# Reshaping a nanobody against a bacterial DUF2314 domain

The surface this nanobody covers, on a bacterial DUF2314 domain-containing protein, is a set of strands bordered by loops. It mixes aromatic rings, prolines, charged side chains and a pair of exposed glycines. Every structure and binding outcome here comes from computation, and none has been measured.

Target sequence: MKKKNILKFPTQNDSFPFFKEILENGYHVFSMENAKVPDYYPSKFPDYPGVDVQHLHIGDVITIRVFFRIGSSQHVRADGGYLDLEVEHIEGETVFGVILTRLPKELPLQAGDSLEIYPDEILYKSQMTEH

Starting nanobody: EVQLVESGGGVVQPGGSLRLSCVASRITLRNNIMAWYRQTPGNQRDWLATIFSNGNTGYADSVKGRFTVSRDNAKNTVYLQMNSLRPEDTALYYCRDEQLFYWGQGTLVTVSS

This is the structural model for those sequences.
Amino acid sequence: MKKKNILKFPTQNDSFPFFKEILENGYHVFSMENAKVPDYYPSKFPDYPGVDVQHLHIGDVITIRVFFRIGSSQHVRADGGYLDLEVEHIEGETVFGVILTRLPKELPLQAGDSLEIYPDEILYKSQMTEH
Amino acid sequence: EVQLVESGGGVVQPGGSLRLSCVASRITLRNNIMAWYRQTPGNQRDWLATIFSNGNTGYADSVKGRFTVSRDNAKNTVYLQMNSLRPEDTALYYCRDEQLFYWGQGTLVTVSS
């Protein structure tokens, strides 16, 4: 039985709005504002510094966290981690980033895909110098 | 196949210390975001500590001040130093590569008299 790499939802009830995104879209982008709501997410996470979008530039690398749907329709679960994105375009406070992180082929997001990212989803600006 | 292998678990008295290691094979952990979690039977895995690509760290409140995560890139290894252990720290401890979504198999820590 392969139960590794799986976060259980503590309950599958109406108090988890991101649960609908997981079911419908197959993924949910972590929001620091949502994390302030008790038990919004099934686990605890580090405090992230966030970014000021006005100080982002095209070509910067930002980090987000994504939960992916796994399991059956009767036992939907989420697992996820951090993705690095290269900023491709910025419109107002909305950031369009291209995924740099390689992901397992079965996931609905892949390296090279473009994502629309909001300010409360950008955890920090990556400081990787070894590209 | 990629493997993360935790080690260093064991039985220790309350107040004691253990150092867990997480060694990767077939991948380089350098600059990856790595984390430690623990799990008790019937419960989900609880996040404990993260070491980020820039070396910054974060900790869950329950372990802050007692646990320290660190990395030795030359040895392709991430560590969890656990001090002032309590009976409630008894669990299966996992390391995880938070960017490749891969878990280790776990190492058991038992804190009891």

Numbering runs sequentially along each chain, without an antibody numbering scheme. Substitutions are always in the binder, mostly in its three binding loops, CDR1 to CDR3. Each design is built on and compared with the incumbent, the best design so far.

## 1. Q99N

Does binding get better or worse with Q99N?

Prediction: Much worse, most likely.

In CDR3, Q99 lies against target Y82 and hydrogen-bonds to target D84. Asparagine keeps the amide but is one carbon shorter, so it may struggle to reach both. The variant finds no reliable binding position, and the starting design stays.

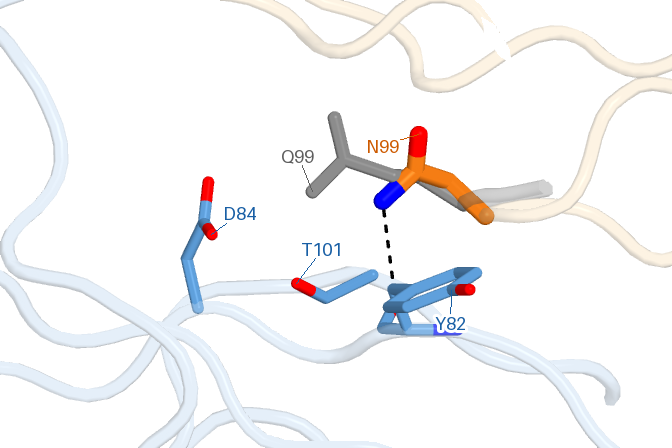
Q99N near target Y82, D84 and T101, with the old side chain gray, the new one orange and target residues blue. Only one of the repeated predictions is pictured each time, with dashes for its possible hydrogen bonds; the text goes by what most predictions agree on, which may be fewer bonds.

## 2. N31S and E98M

Do N31S and E98M together sacrifice binding strength?

Prediction: No, strength improves.

CDR3's E98 forms a salt bridge with target R65. Methionine gives that up but keeps the packing and backbone hydrogen bond with target Y82, whose ring may suit a nonpolar neighbor. In CDR1, position 31 merely trades a graze of target M128 for one of T129.

Elsewhere, binder S53 and N54 gain contacts with target Y124, binder F101 reaches target P104, and binder R96 no longer sits close to the like charge of target R65. Neither substitution can take sole credit, and both enter the incumbent.

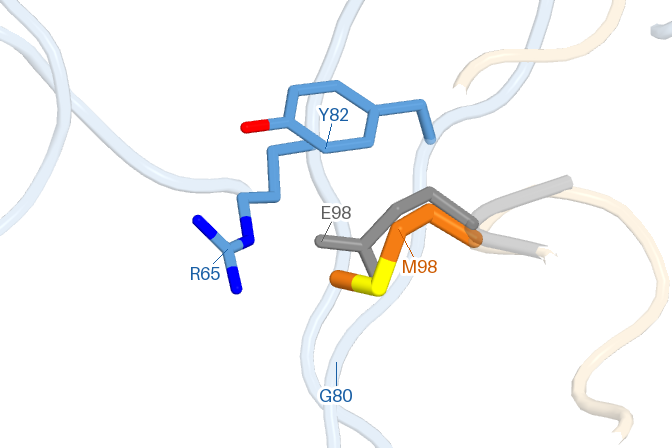
E98M with target R65, G80 and Y82.

## 3. S31N and F101Y

Would one expect S31N with F101Y to bind less well than the incumbent?

Prediction: Yes, far weaker binding is expected.

F101 in CDR3 nestles against target F68, G80, G81, L103, P104 and L107. Tyrosine adds a hydroxyl that this largely nonpolar patch may not accommodate, and no convincing complex emerges. S31N only restores the starting residue, so suspicion falls on the tyrosine, though it is not tested alone.

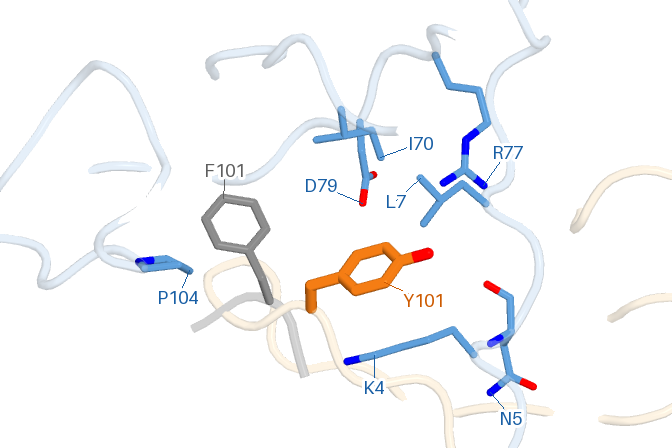
F101Y laid onto the earlier design's pose, near target residues including I70, R77, D79 and P104.

## 4. L100Q

Does L100Q improve complementarity at the interface?

Prediction: No, binding worsens sharply.

L100 in CDR3 only brushes target R102. With polar glutamine in its place, the nanobody has no dependable placement. So faint an original contact does not explain the loss.

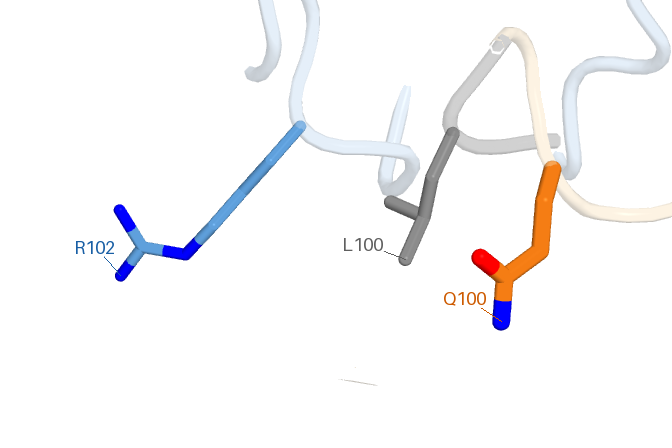
L100Q beside target R102.

## 5. I33M

With I33M in the binder, is the complex more or less stable?

Prediction: Much less stable.

CDR1's I33 rests on target Y82. Methionine is also hydrophobic, but longer and more flexible, and the variant's position becomes uncertain. The compact, branched shape of isoleucine may be what fits here.

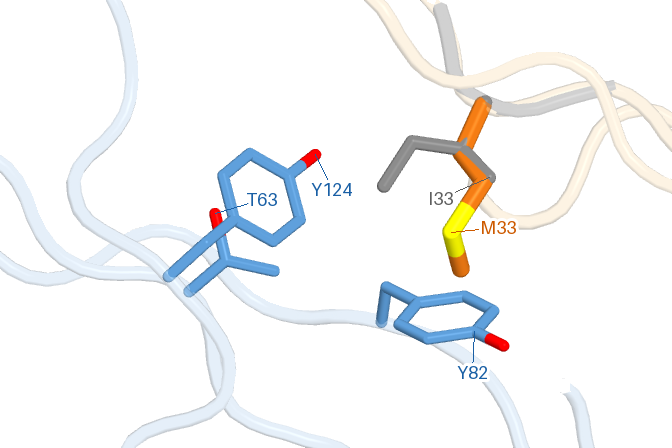
I33M overlaid on the earlier pose, with target T63, Y82 and Y124.

## 6. T50N and F101V

Do T50N and F101V strengthen or weaken the complex?

Prediction: They weaken it greatly.

T50 in CDR2 makes glancing contact with target P46, while F101 spans the patch around target F68 and L103. Valine is probably too small to cover that patch, although the more polar asparagine at 50 may share the blame. No clear binding mode results.

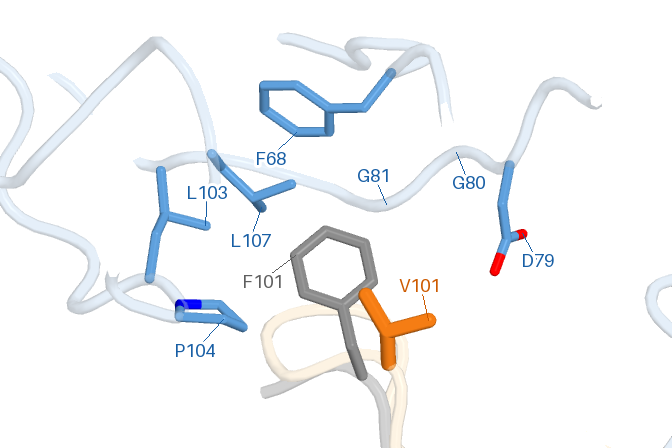
F101V on the earlier pose, among target F68, G80, G81, L103 and neighbors.

## 7. Q99N

Does binding get better or worse with Q99N, now alongside S31 and M98?

Prediction: Much worse, most likely.

The incumbent's Q99 still touches target Y82 and bonds to D84. Shortening it again leaves the complex poorly defined, so the changes from design 2 do not compensate.

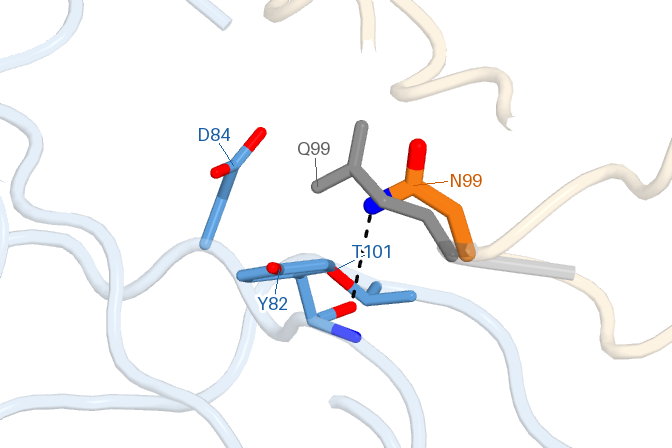
Q99N with target Y82, D84 and T101.

## 8. S31K and I33L

Do S31K and I33L sacrifice binding strength?

Prediction: Yes, a great deal of it.

Lysine adds length and charge where S31 skims target T129. Leucine moves the branch point of the side chain that meets target Y82. The variant cannot be placed with confidence, which fits a preference for isoleucine at 33, but the two effects cannot be separated.

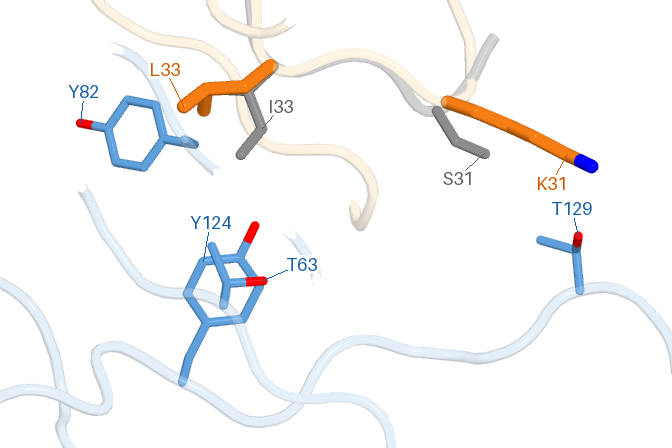
I33L and S31K overlaid on the earlier pose, with target T63, Y82, Y124 and T129.

## 9. G58Q

Would one expect G58Q to bind less well than the incumbent?

Prediction: Yes, weaker binding is expected.

G58 in CDR2 hardly reaches target P46. Glutamine packs against target P46 and D47 and hydrogen-bonds to the D47 backbone, but the nanobody shifts. Making room for a side chain may cost more than these contacts return.

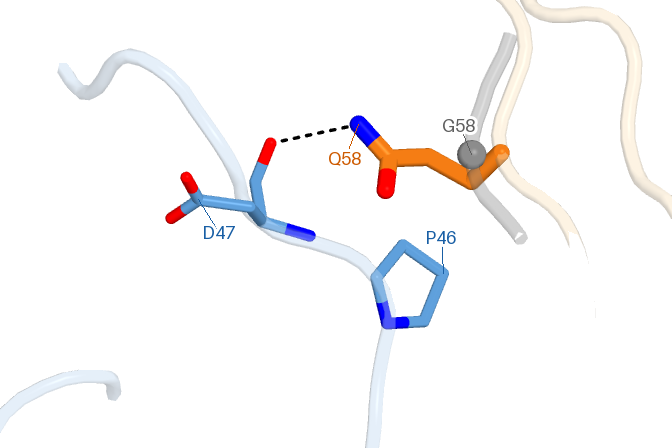
G58Q beside target P46 and D47.

## 10. G58E and Q99H

Do G58E and Q99H improve complementarity?

Prediction: No, binding worsens considerably.

Glutamate at 58 meets target P46 but brings a negative charge close to target D47. Histidine at 99 keeps both the Y82 packing and the D84 hydrogen bond on the target, while binder S53 and N54 lose hold of target Y124. Charge repulsion is a plausible contributor, though histidine is not cleared.

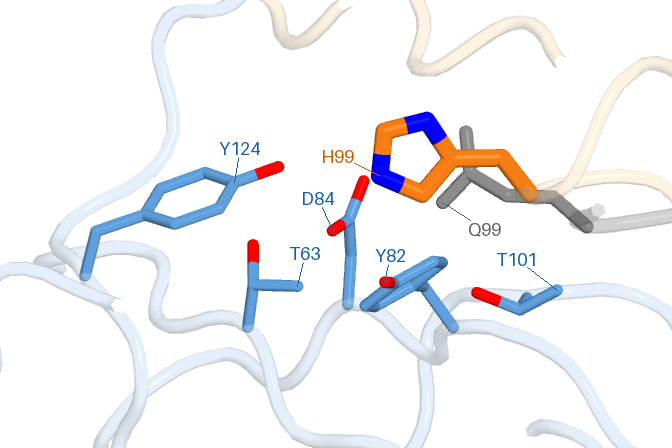
Q99H among target T63, Y82, D84, T101 and Y124.

## 11. R96H

With R96H in the binder, is the complex more or less stable?

Prediction: Far less stable.

R96 in CDR3 forms a salt bridge with target D79. Histidine is shorter and mostly uncharged at neutral pH, so it probably cannot sustain that pairing. The modelled nanobody fails to settle on the target.

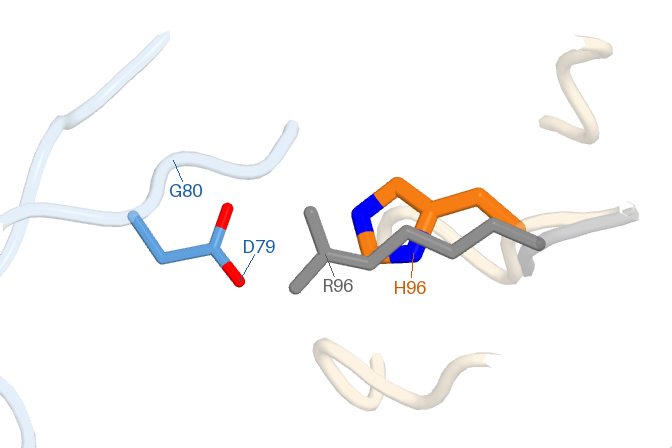
R96H near target D79 and G80.

## 12. R96K

Does R96K strengthen or weaken the complex?

Prediction: It strengthens it.

Lysine keeps the salt bridge to target D79 and recovers a hydrogen bond to the target G80 backbone, which arginine made in the starting design. Binder F101 now also packs against D79, while binder S53 and N54 release target Y124. A long, positive side chain with a smaller tip seems to suit this spot. K96 joins the incumbent.

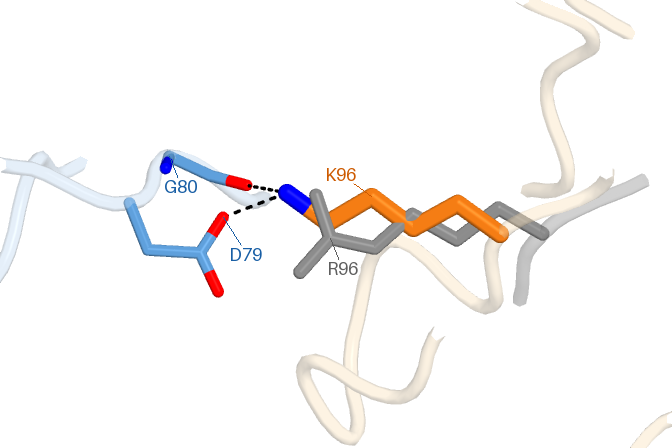
R96K with target D79 and G80.

## 13. F101P

Does binding get better or worse with F101P?

Prediction: Much worse, most likely.

F101 now covers target F68, D79, G80, G81 and L103. Proline removes the aromatic ring and constrains the CDR3 backbone, and no credible docking remains. As a lone substitution, it gives direct support for the importance of this phenylalanine.

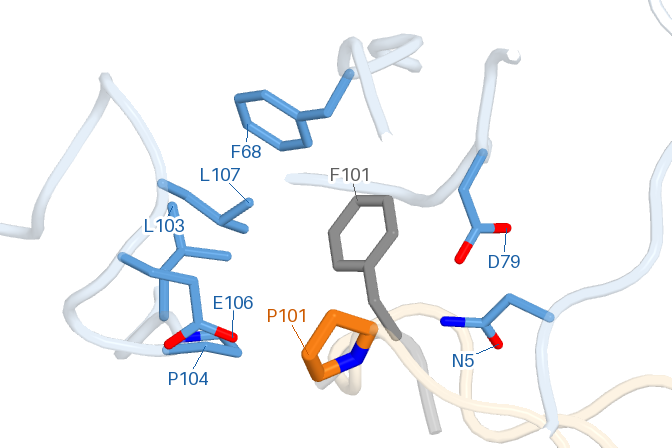
F101P on the earlier pose, near target F68, D79, L103, P104 and neighbors.

## 14. L100Q

Does L100Q sacrifice binding strength with K96 in place?

Prediction: No, strength improves.

Leucine only grazes target R102 and P104, whereas glutamine hydrogen-bonds to the R102 backbone as the nanobody shifts. The same substitution fares badly in design 4, whose sequence differs only in having arginine at 96. The benefit may therefore depend on how K96 seats the loop, though the contacts do not establish this. Q100 is carried forward.

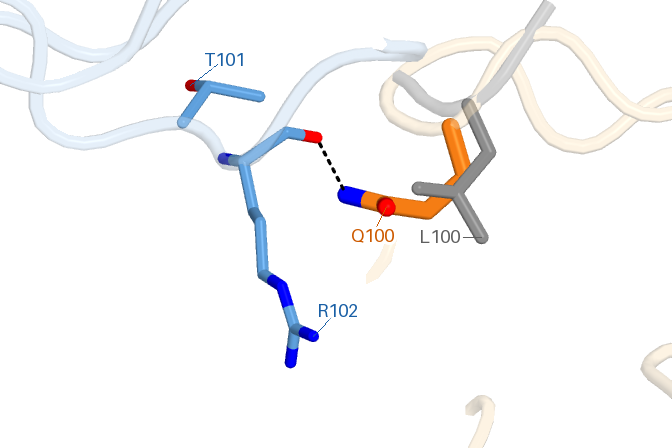
L100Q beside target T101 and R102.

## 15. S31R and Q99N

Would one expect S31R with Q99N to bind less well than the incumbent?

Prediction: Yes, much weaker binding is expected.

Neither serine nor arginine at 31 makes lasting contact with the target. N99 bonds to the target Y82 backbone, but loses glutamine's packing on Y82 and its bond to D84. This supports the idea that asparagine is too short, although R31 could contribute.

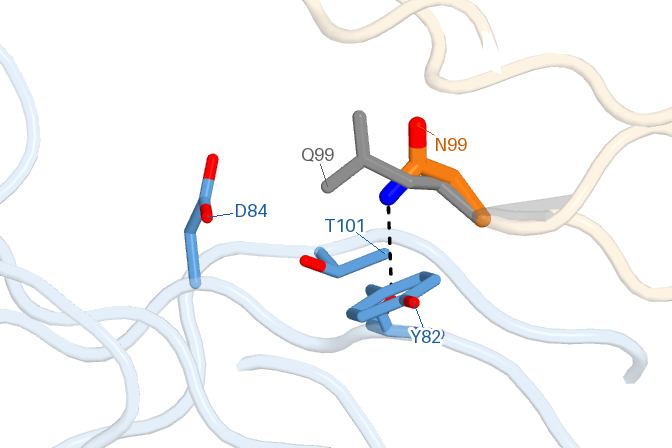
Q99N near target Y82, D84 and T101.

## 16. T50G and F52Y

Do T50G and F52Y improve complementarity?

Prediction: No, binding worsens steeply.

CDR2's F52 sits among target P46, Y48, Y82 and Y124, where an added hydroxyl may be crowded. Glycine at 50 removes a side chain next to target P46 and may loosen the backbone. Either could explain why the binding position becomes unclear.

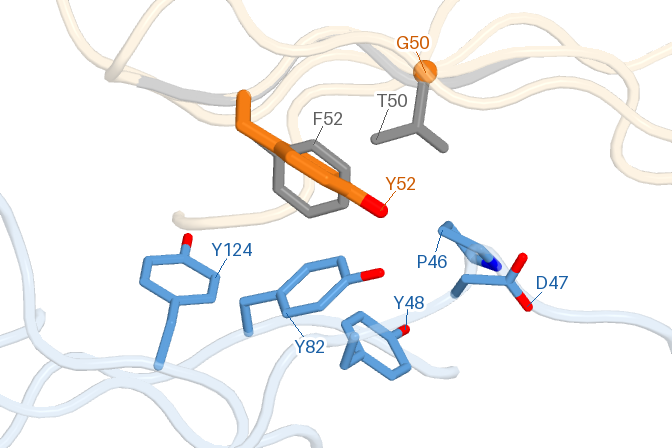
F52Y and T50G laid onto the earlier pose, with target P46, D47, Y48, Y82 and Y124.

## 17. T50F

With T50F in the binder, is the complex more or less stable?

Prediction: Much less stable.

A bulky ring replaces a threonine that scarcely touches target P46, and no trustworthy arrangement is found. Crowding is possible, but designs with asparagine or glycine here also fare badly, albeit with other changes. Threonine may help shape the binder itself.

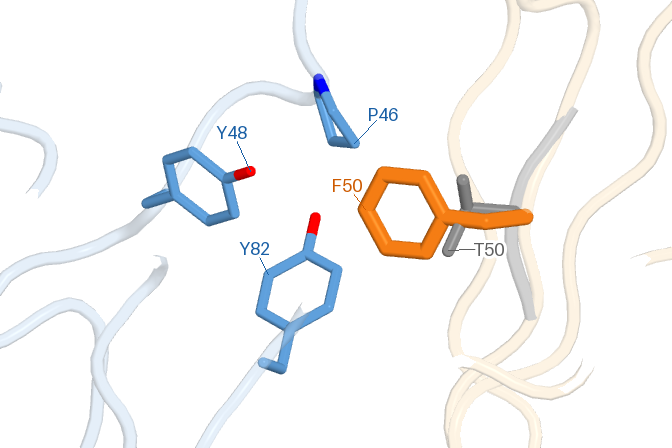
T50F overlaid on the earlier pose, with target P46, Y48 and Y82.

## 18. R30E and K96I

Do R30E and K96I strengthen or weaken the complex?

Prediction: They weaken it severely.

R30E reverses a CDR1 charge that has no consistent target partner. Isoleucine at 96 can make neither lysine's salt bridge to target D79 nor its hydrogen bond to G80. The complex has no well-defined geometry, and by analogy with R96H, position 96 is the likelier cause.

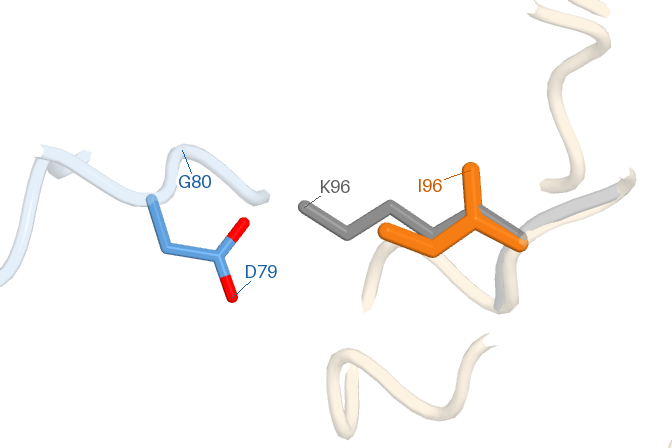
K96I near target D79 and G80.

## What this target wants

The best design is design 14, carrying N31S, R96K, E98M and L100Q. It is predicted to bind far better than the starting nanobody, with a confidently modelled interface.

Final sequence: EVQLVESGGGVVQPGGSLRLSCVASRITLRSNIMAWYRQTPGNQRDWLATIFSNGNTGYADSVKGRFTVSRDNAKNTVYLQMNSLRPEDTALYYCKDMQQFYWGQGTLVTVSS

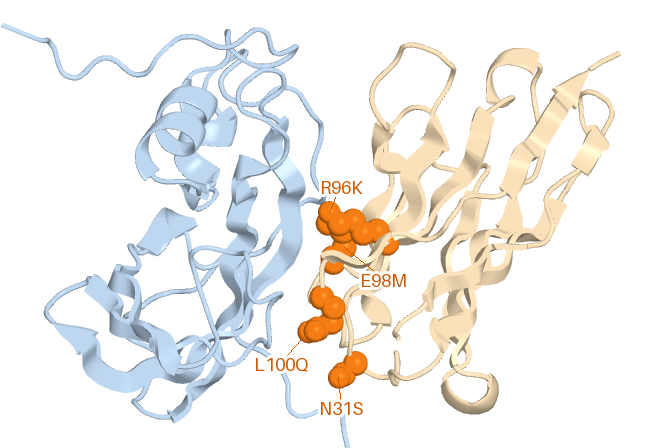
The whole final complex, with the target pale blue, the binder pale orange and side chains that differ from the start as orange spheres.

The predictions favor surrounding target Y82 with binder I33, F52, M98 and Q99. That means a compact branched side chain at 33, a plain aromatic ring at 52, and an amide at 99 long enough to reach target D84. Methionine at 98, introduced together with S31, packs on target G81 and Y82 and keeps the backbone hydrogen bond. Framework W47 covers target K44, F45 and P46, though it is never varied.

Along the rest of CDR3, the predictions favor a long positive side chain at 96, preferably lysine, for target D79 and G80. They favor phenylalanine at 101, over the glycine pair and against target F68 and L103. Glutamine at 100 can bond to the target R102 backbone, but helps only in the design that already has K96.

They argue against shortening Q99, removing the charge at 96, or replacing I33, T50 or F101. Position 58 looks best left as glycine, and an acidic side chain there would face target D47.